Interface mutations in a minibinder against a Streptomycetaceae acetyltransferase

An arginine on a strand, set among loops rich in proline and glycine and near a pair of helical aspartates, distinguished the site on the target, an acetyltransferase from Streptomycetaceae. The binder was a helical protein of 68 residues. All structures and binding outcomes described here were computed, not measured.

Target sequence: MTAVSKRVPAAITTERLVLRLFGPGDADDRYAYQSLPEVARYLYRPPLTREACAESIAARAGGTDWRADGDSLLLAVCRADEPGVMGEVVLTLRSAHARQAEIGWVFNPRYAGQGYATEAASALISLAFGQLDAHRVFARLDVLNTASVRVCERLGMRREAHLIDNDLDGDRWGSEYVYALLAREWTG

Starting binder sequence: MGILAYMKRYLAELERELKTADGRDAERLRSDITIVRYLILVYKAYGVPDDIFKEYFFRTMGRPIPDD

The predicted pose of the binder on its target:
Amino acid sequence: MTAVSKRVPAAITTERLVLRLFGPGDADDRYAYQSLPEVARYLYRPPLTREACAESIAARAGGTDWRADGDSLLLAVCRADEPGVMGEVVLTLRSAHARQAEIGWVFNPRYAGQGYATEAASALISLAFGQLDAHRVFARLDVLNTASVRVCERLGMRREAHLIDNDLDGDRWGSEYVYALLAREWTG
Amino acid sequence: MGILAYMKRYLAELERELKTADGRDAERLRSDITIVRYLILVYKAYGVPDDIFKEYFFRTMGRPIPDD
């Protein structure tokens, strides 16, 4: 088992998008949205610095496994017809045993309102249920993050939980929804 | 052969293969064509050093750009 092609694709495409590994030259575009307070507001962490954006890209340069709990695939979301990163999607293996994966996304507000988050998330869910053989994909999001709530609803995800005061966002108690899909429910 | 010339040649090869492909093979080829076209845009736009871009291309496509 020492000769390994990666289980996880390094790029996938949609009608309008290329989802790809972050690479050289992407740090500034990533910083442009990850540094924004309104973007970080619902992520329960401070805005990222330019250095943090660059360091996380470099740390992932060796590729991604999909074997152990906590393994994750992070893809830059780009339009296929122009350079530049509009946002990112992430898929995290939460239980390899139970084949559970968590999906998340972060987008530059400049690109809001064109269905890019839904299109990118749909592609990542298809990857999860197809090649990665997930049984269930779920998302956790702050109840106040209405844009992401709408994305979950457009994806046909079921709201399974409302967790009240389940986390701290600085000095504010936050509440979250859990949305989920099962592999047998996904039509693509 | 330079990086840009190689990628354009590879794109032409993929386009030829697509003409006779079906099903899942055609889907993979269309995806690869889209990605290579996109990587050409990135190469032109970002000015990344050639050795760094070749490594990124290899990680993305699973195929090395030949050294001259």

Each mutant of the binder was made from, and compared with, the running best, initially the starting design.

Mutant 1 combined p.Ile35Lys and p.Val48Ile. Binder Ile35, in helix 2, had rested against target Ala11 and Thr13, and binder Val48, in the following loop, against target Pro24. With these mutations, the binder was predicted to hold the target far less firmly. No reliable complex emerged, possibly because lysine put a charge into a largely nonpolar contact.

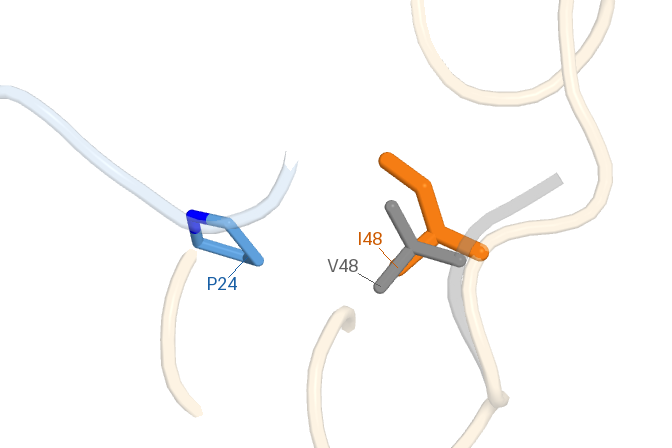
The p.Val48Ile mutation overlaid on the earlier pose, with the old side chain gray, the new one orange and target Pro24 blue. Here and below, any dashes link polar atoms that lie close in one sampled model; the text goes by what most predictions agree on, which may be fewer bonds.

Mutant 2 carried p.Ile35Val, p.Tyr38Ala and p.Tyr56Arg. Both binder tyrosines had hydrogen-bonded to target Arg20, with Tyr38 lying among target Val18, Cys78 to Ala80 and Pro83, and Tyr56, in helix 3, covering target Gly23 and Pro24. Relative to the running best, predicted binding deteriorated sharply. The binder could not be placed with confidence, plausibly because both rings flanking the target arginine were gone.

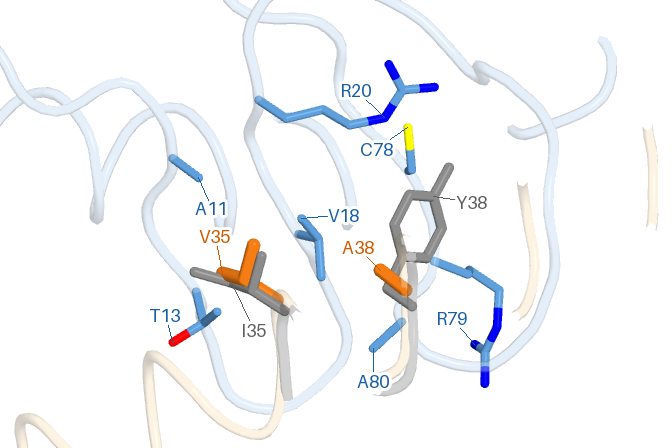
Mutations p.Tyr38Ala and p.Ile35Val overlaid on the earlier pose, near target Ala11, Thr13, Val18 and Arg20.

Mutant 3 introduced p.Tyr38Trp, p.Ala45Met and p.Val48Pro, the first two at positions touching target Pro83 and the third beside target Pro24. These mutations left a much weaker predicted binder. Its placement was uncertain, so crowding by the larger side chains and distortion of the loop by proline remained conjectures.

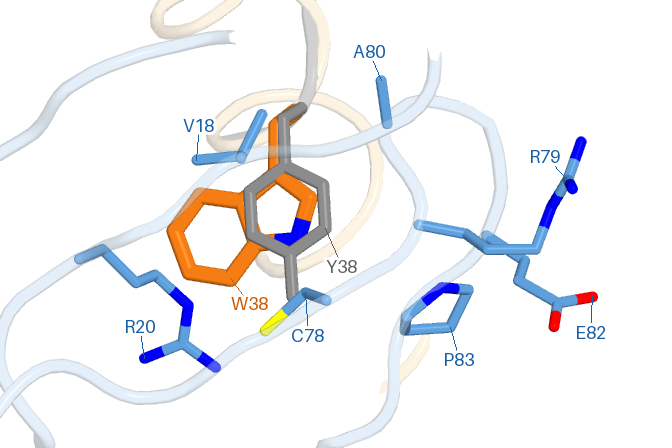
The p.Tyr38Trp mutation overlaid on the earlier pose, among target Val18, Arg20, Cys78 and Pro83.

Mutant 4 comprised p.Thr34Trp, p.Ala45Phe and p.Tyr46Trp. Binder Thr34 and Ala45 had touched target Thr13 and Pro83, respectively, while the binder's loop residue Tyr46 had hydrogen-bonded to target Asp29 and the Gly84 backbone. This binder was expected to grip the target far worse. No dependable pose was obtained, perhaps because the bulky rings could not all be accommodated.

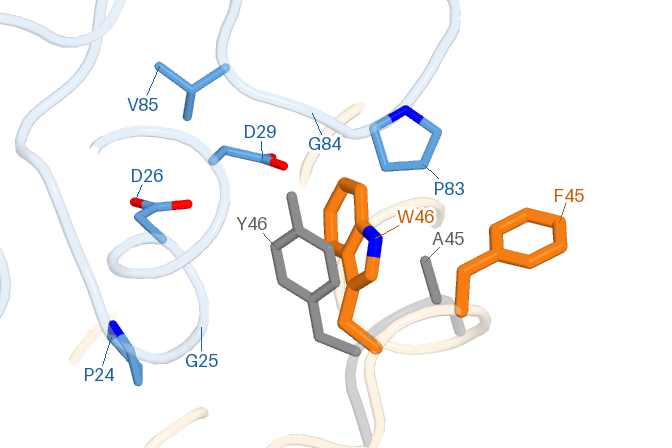
Mutations p.Tyr46Trp and p.Ala45Phe overlaid on the earlier pose, near target Asp29, Pro83 and Gly84.

Mutant 5 joined p.Ile35His and p.Val48Ala to p.Arg59Gln, which replaced an arginine bonded to the backbone of target Ala61. In the prediction, the mutations made it bind much worse. Binder His35 reached the target Ile12 backbone and binder Gln59 lay against target Gly62 and Gly63. However, binder Tyr38 lost its bond to target Arg20 and binder Leu41 left target Asp81 and Glu82, losses that may have outweighed the new contacts.

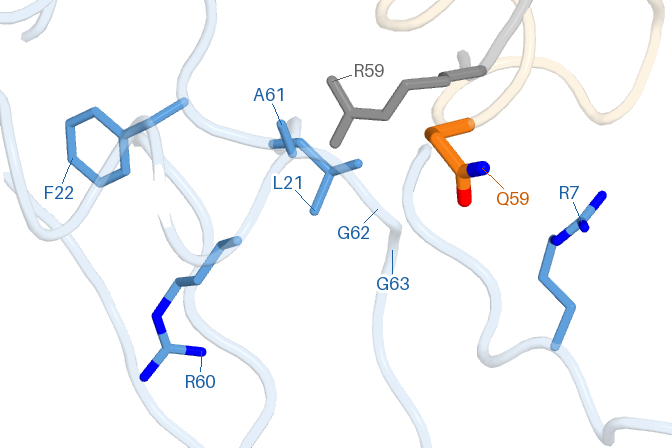
The p.Arg59Gln mutation beside target Ala61, Gly62 and Gly63.

Mutant 6 carried p.Ser31His, p.Tyr46Arg and p.Arg59Gly, replacing hydrogen-bond partners of target Thr13, Asp29 and Ala61, respectively. When modeled, the set appeared to enhance binding, and it became the running best. Binder Arg46 formed salt bridges with target Asp26 and Asp29 and bonded to the target backbone at Gly25 and Pro83. Binder His31 leaned on target Thr13, while the new glycine only grazed target Ala10. Charge pairing probably helped despite the nearby positive charge of target Arg20, although its effect was not isolated.

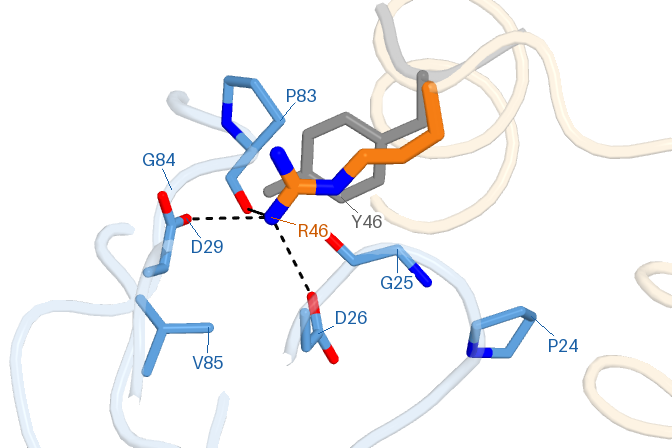
The p.Tyr46Arg mutation with target Gly25, Asp26, Asp29 and Pro83.

Mutant 7 introduced p.His31Asn, p.Tyr38Phe and p.Arg46Ser where the binder had engaged target Thr13, Arg20 and the aspartate pair, respectively. With these mutations, the modeled binder held the target less firmly. Binder Asn31 bonded to target Thr13, but binder Phe38 packed without hydrogen bonds and Ser46 found no lasting partner. Removing the hydroxyl, the charge or both was the likely cost.

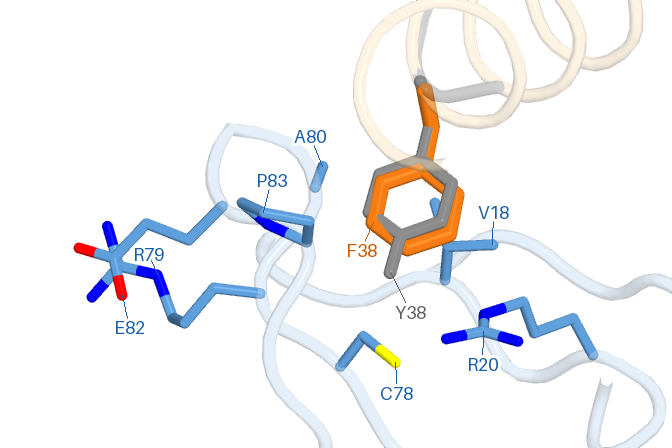
The p.Tyr38Phe mutation among target Val18, Arg20, Glu82 and Pro83.

Mutant 8 paired the reversion p.His31Ser, beside target Thr13, with p.Val42Tyr, at a helix 2 position touching target Pro83. Relative to the running best, predicted binding improved, and both mutations were carried forward. Binder Ser31 regained its bond to target Thr13. Binder Tyr42 lay against target Arg20 and hydrogen-bonded to target Asp26 and the Gly25 backbone, suggesting that a longer, hydroxyl-tipped side chain could use polar groups beyond valine's reach.

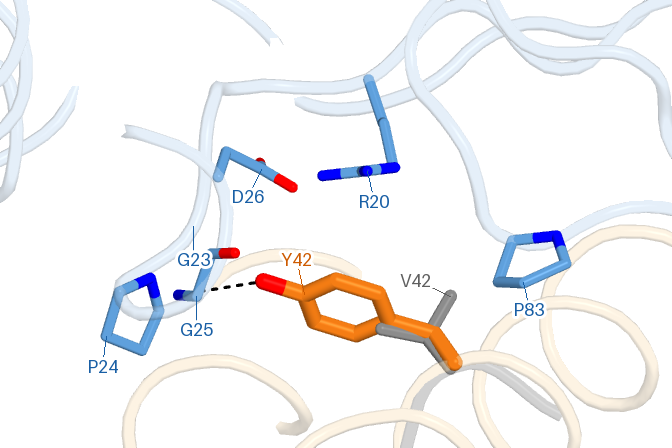
The p.Val42Tyr mutation with target Arg20, Gly25, Asp26 and Pro83.

Mutant 9 combined p.Ala45Glu, beside target Pro83, with p.Val48Asp and p.Ile52Phe, whose original side chains had both touched target Pro24. The mutations left a far weaker predicted binder. The pose shifted, binder Asp48 made no stable contact, and binder Phe52 met target Leu21 instead. Added negative charges may have suited this acidic, proline-bearing surface poorly.

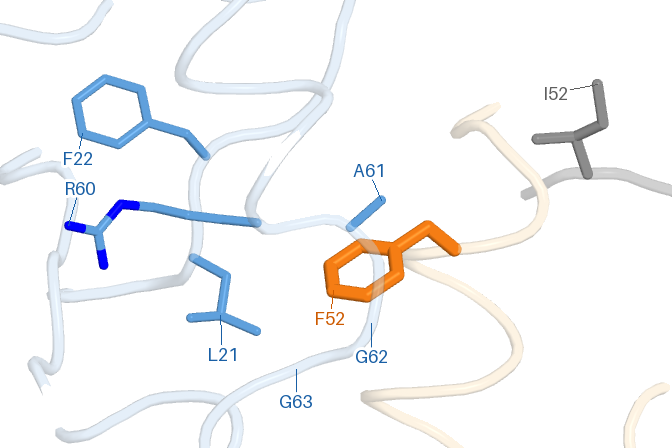
The p.Ile52Phe mutation near target Leu21 and Phe22, with the earlier binder overlaid on the new pose.

Mutant 10 comprised p.Tyr42Phe, p.Arg46Met and p.Tyr56Arg, replacing side chains that together had bonded to target Arg20, Leu21, Gly25, Asp26 and Asp29. This binder was computed to grip the target much worse. No trustworthy arrangement resulted; lost polar contacts and repulsion between binder Arg56 and target Arg20 were possible causes.

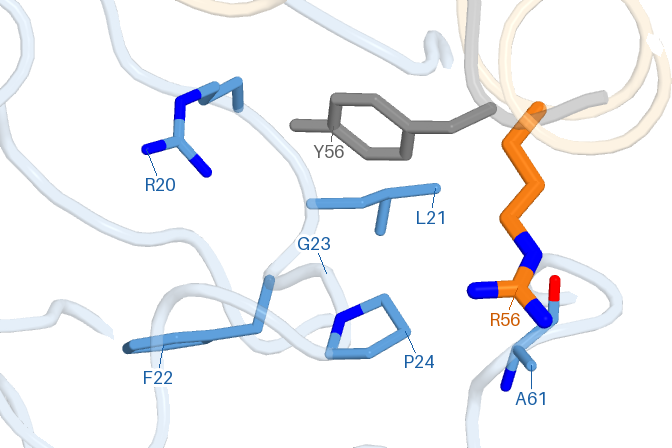
The p.Tyr56Arg mutation beside target Arg20 through Pro24.

Mutant 11 carried p.Tyr42Thr, p.Ala45Tyr and p.Val48Tyr, at positions that had contacted target Asp26, Pro83 and Pro24, respectively. These mutations were predicted to make it bind far worse. Binder Tyr45 stayed on target Pro83 and binder Tyr48 bonded to the target Pro24 backbone, but the threonine had no persistent contact. The added rings apparently did not compensate for shortening binder residue 42.

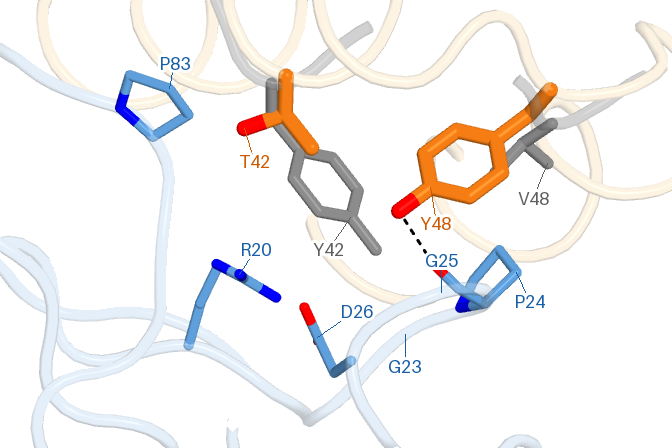
Mutations p.Tyr42Thr and p.Val48Tyr near target Arg20, Pro24, Gly25 and Asp26.

Mutant 12 introduced p.Tyr42Phe, p.Ile52Val and p.Tyr56Met. The tyrosines had supplied hydrogen bonds along the target's Arg20 to Asp26 segment, and the isoleucine had touched target Pro24. As modeled, the combination appeared to impair binding. Binder Val52 kept the proline contact, but binder Phe42 and Met56 merely rested on target Pro83 and Arg20, respectively, and binder Arg46 lost its bridge to target Asp26. Nonpolar packing seemed an inadequate substitute for these interactions.

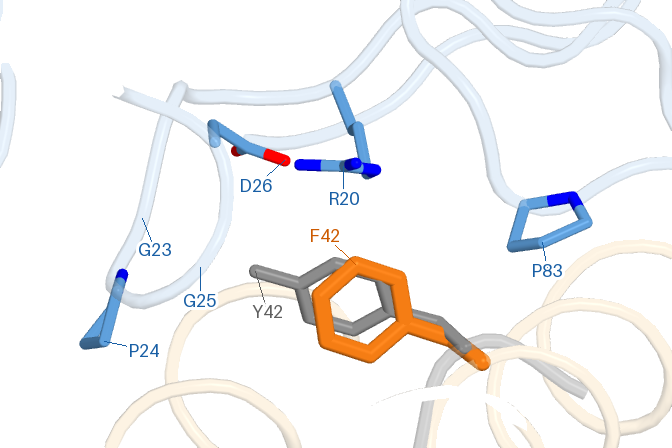
The p.Tyr42Phe mutation with target Arg20, Asp26 and Pro83.

Mutant 13 combined p.Arg46Lys, p.Ile52Trp and p.Thr60Phe. The arginine had bridged the target aspartates, the isoleucine had met target Pro24, and the threonine had brushed target Ala10 and Ala11. The mutations left a weaker predicted binder. Binder Lys46 bridged only to target Asp29, and binder Trp52 spread over target Gly23 and Pro24. Binder Tyr56 lost its bonds to target Arg20 and Leu21, perhaps displaced by the neighboring tryptophan.

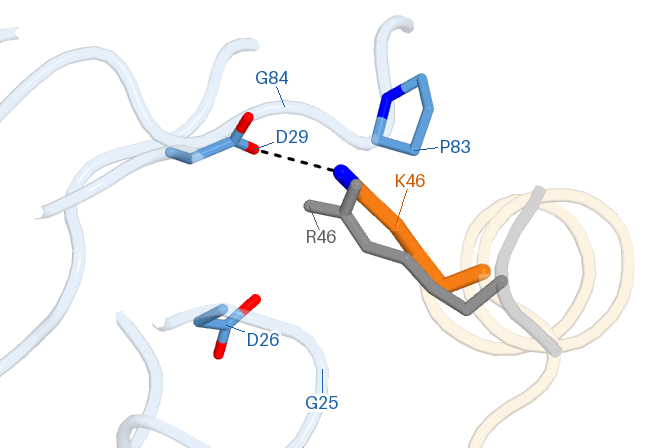
The p.Arg46Lys mutation near target Asp26, Asp29 and Pro83.

Mutant 14 comprised p.Tyr38His, p.Gly59Leu and p.Thr60Ile. The tyrosine had bonded to target Arg20 and the Pro83 backbone, whereas the two helix 3 residues had scarcely reached target Ala10. This binder was predicted to grip the target better and became the running best. Binder His38 kept the bond to target Arg20 and engaged the target backbone at Arg79, Ala80 and Glu82. Binder Leu59 and Ile60 settled against target Leu21, the isoleucine also covering target Ala10. The compact polar ring, the added hydrophobic packing or both probably outweighed binder Tyr42's loss of contact with target Asp26.

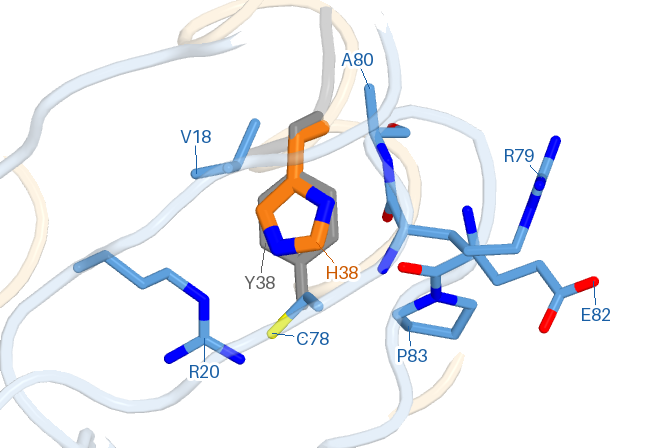
The p.Tyr38His mutation among target Arg20, Arg79, Ala80 and Glu82.

Mutant 15 carried p.Lys8Glu, p.Tyr42Met and p.Arg46Tyr. Binder Lys8, in helix 1, had lacked a regular partner, while binder Tyr42 had lain on target Arg20 and binder Arg46 had bridged the target aspartates. By prediction, the mutations made it bind about the same, and they were not retained. Binder Met42 touched target Arg20 and Pro83, and binder Tyr46 covered target Gly25 and Pro83, bonding to the latter's backbone. These contacts may have offset the missing salt bridges.

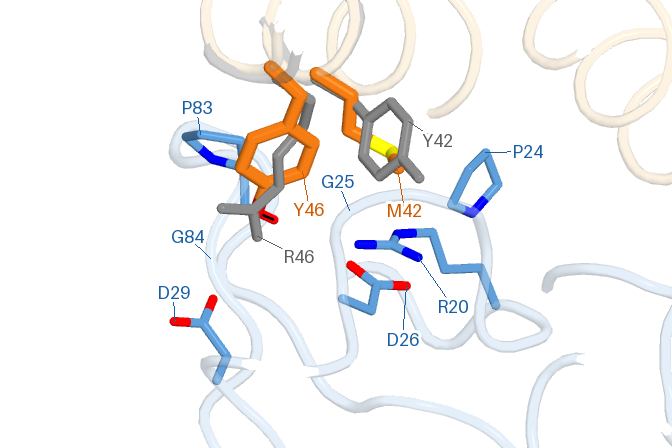
Mutations p.Arg46Tyr and p.Tyr42Met near target Arg20, Asp26, Asp29 and Pro83.

Mutant 16 introduced p.Ile35Ala, p.Leu41Tyr and p.Tyr56Glu. The isoleucine had touched target Ala11 and Thr13, the leucine target Asp81 and Pro83, and the tyrosine target Arg20 through Pro24. In the model, this set appeared to impair binding severely. Binder Tyr41 kept only target Asp81, and binder Ala35 and Glu56 hardly reached the surface. Lost packing was a likely cause, and the glutamate formed no compensating salt bridge with target Arg20.

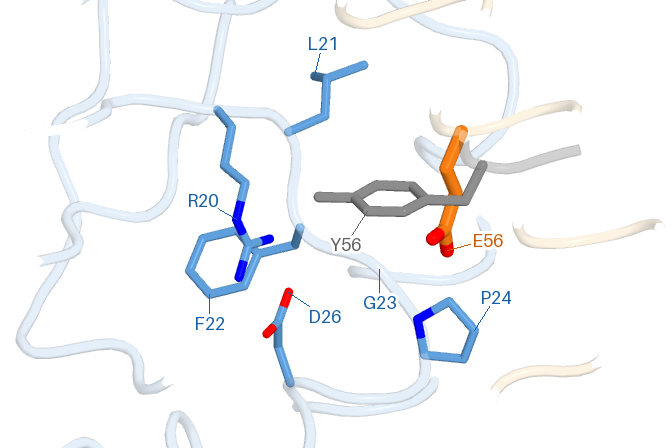
The p.Tyr56Glu mutation beside target Arg20, Gly23 and Pro24.

Mutant 17 combined p.His38Met, p.Arg46Gln and p.Tyr56Thr, replacing both hydrogen-bond partners of target Arg20 and the arginine facing the target aspartates. With these mutations, the binder was expected to hold the target far less firmly. Binder Met38 touched target Val18, Arg20 and Ala80 without hydrogen bonding, binder Gln46 made only glancing contacts, and binder Thr56 met just target Gly23. The depleted polar network probably accounted for much of the decline.

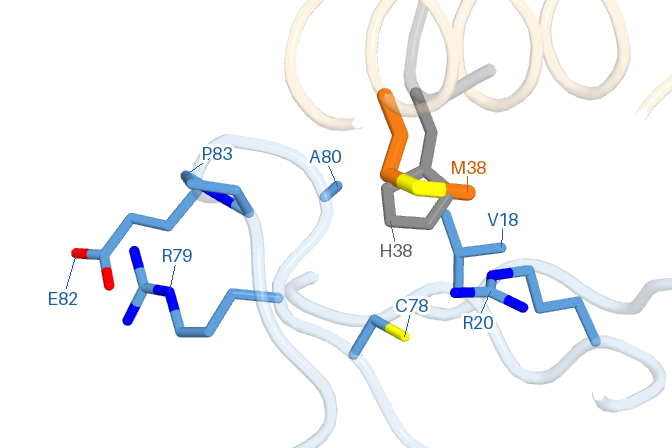
The p.His38Met mutation among target Val18, Arg20 and Ala80.

The best design overall was mutant 14, which differed from the start by p.Tyr38His, p.Val42Tyr, p.Tyr46Arg, p.Arg59Leu and p.Thr60Ile. It was predicted to bind far better than the starting design, with a confidently modeled interface.

Final binder sequence: MGILAYMKRYLAELERELKTADGRDAERLRSDITIVRHLILYYKARGVPDDIFKEYFFLIMGRPIPDD

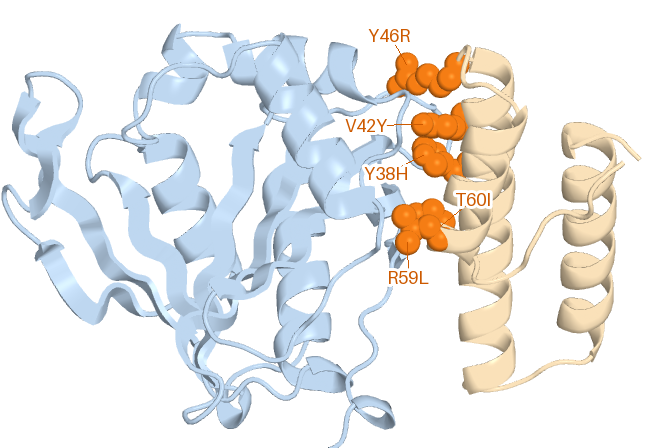
The whole final complex, with the target pale blue, the binder pale orange and side chains that differ from the start as orange spheres.

Taken together, the predictions favored hydrogen-bonding rings around target Arg20: histidine or tyrosine at binder position 38, reaching the backbone of the loop that carries target Pro83, and tyrosine at binder position 56, lying along target Leu21 to Pro24. They also favored binder Tyr42 with Arg46 facing the target aspartates, although methionine and tyrosine at those positions did about as well in one combination. Aliphatic side chains completed the interface, with binder Ile35 on target Ala11 and Thr13, binder Leu41 and Ala45 on target Pro83, binder Val48 and Ile52 on target Pro24, and binder Leu59 and Ile60 on target Leu21.

Because mutations always came in groups, each positional preference was an inference. Within that limit, the predictions argued against nonpolar or oversized residues at binder position 38, replacing binder Ile35 or Tyr56, and adding bulk or negative charge at binder positions 45, 48 and 52, beside the target prolines.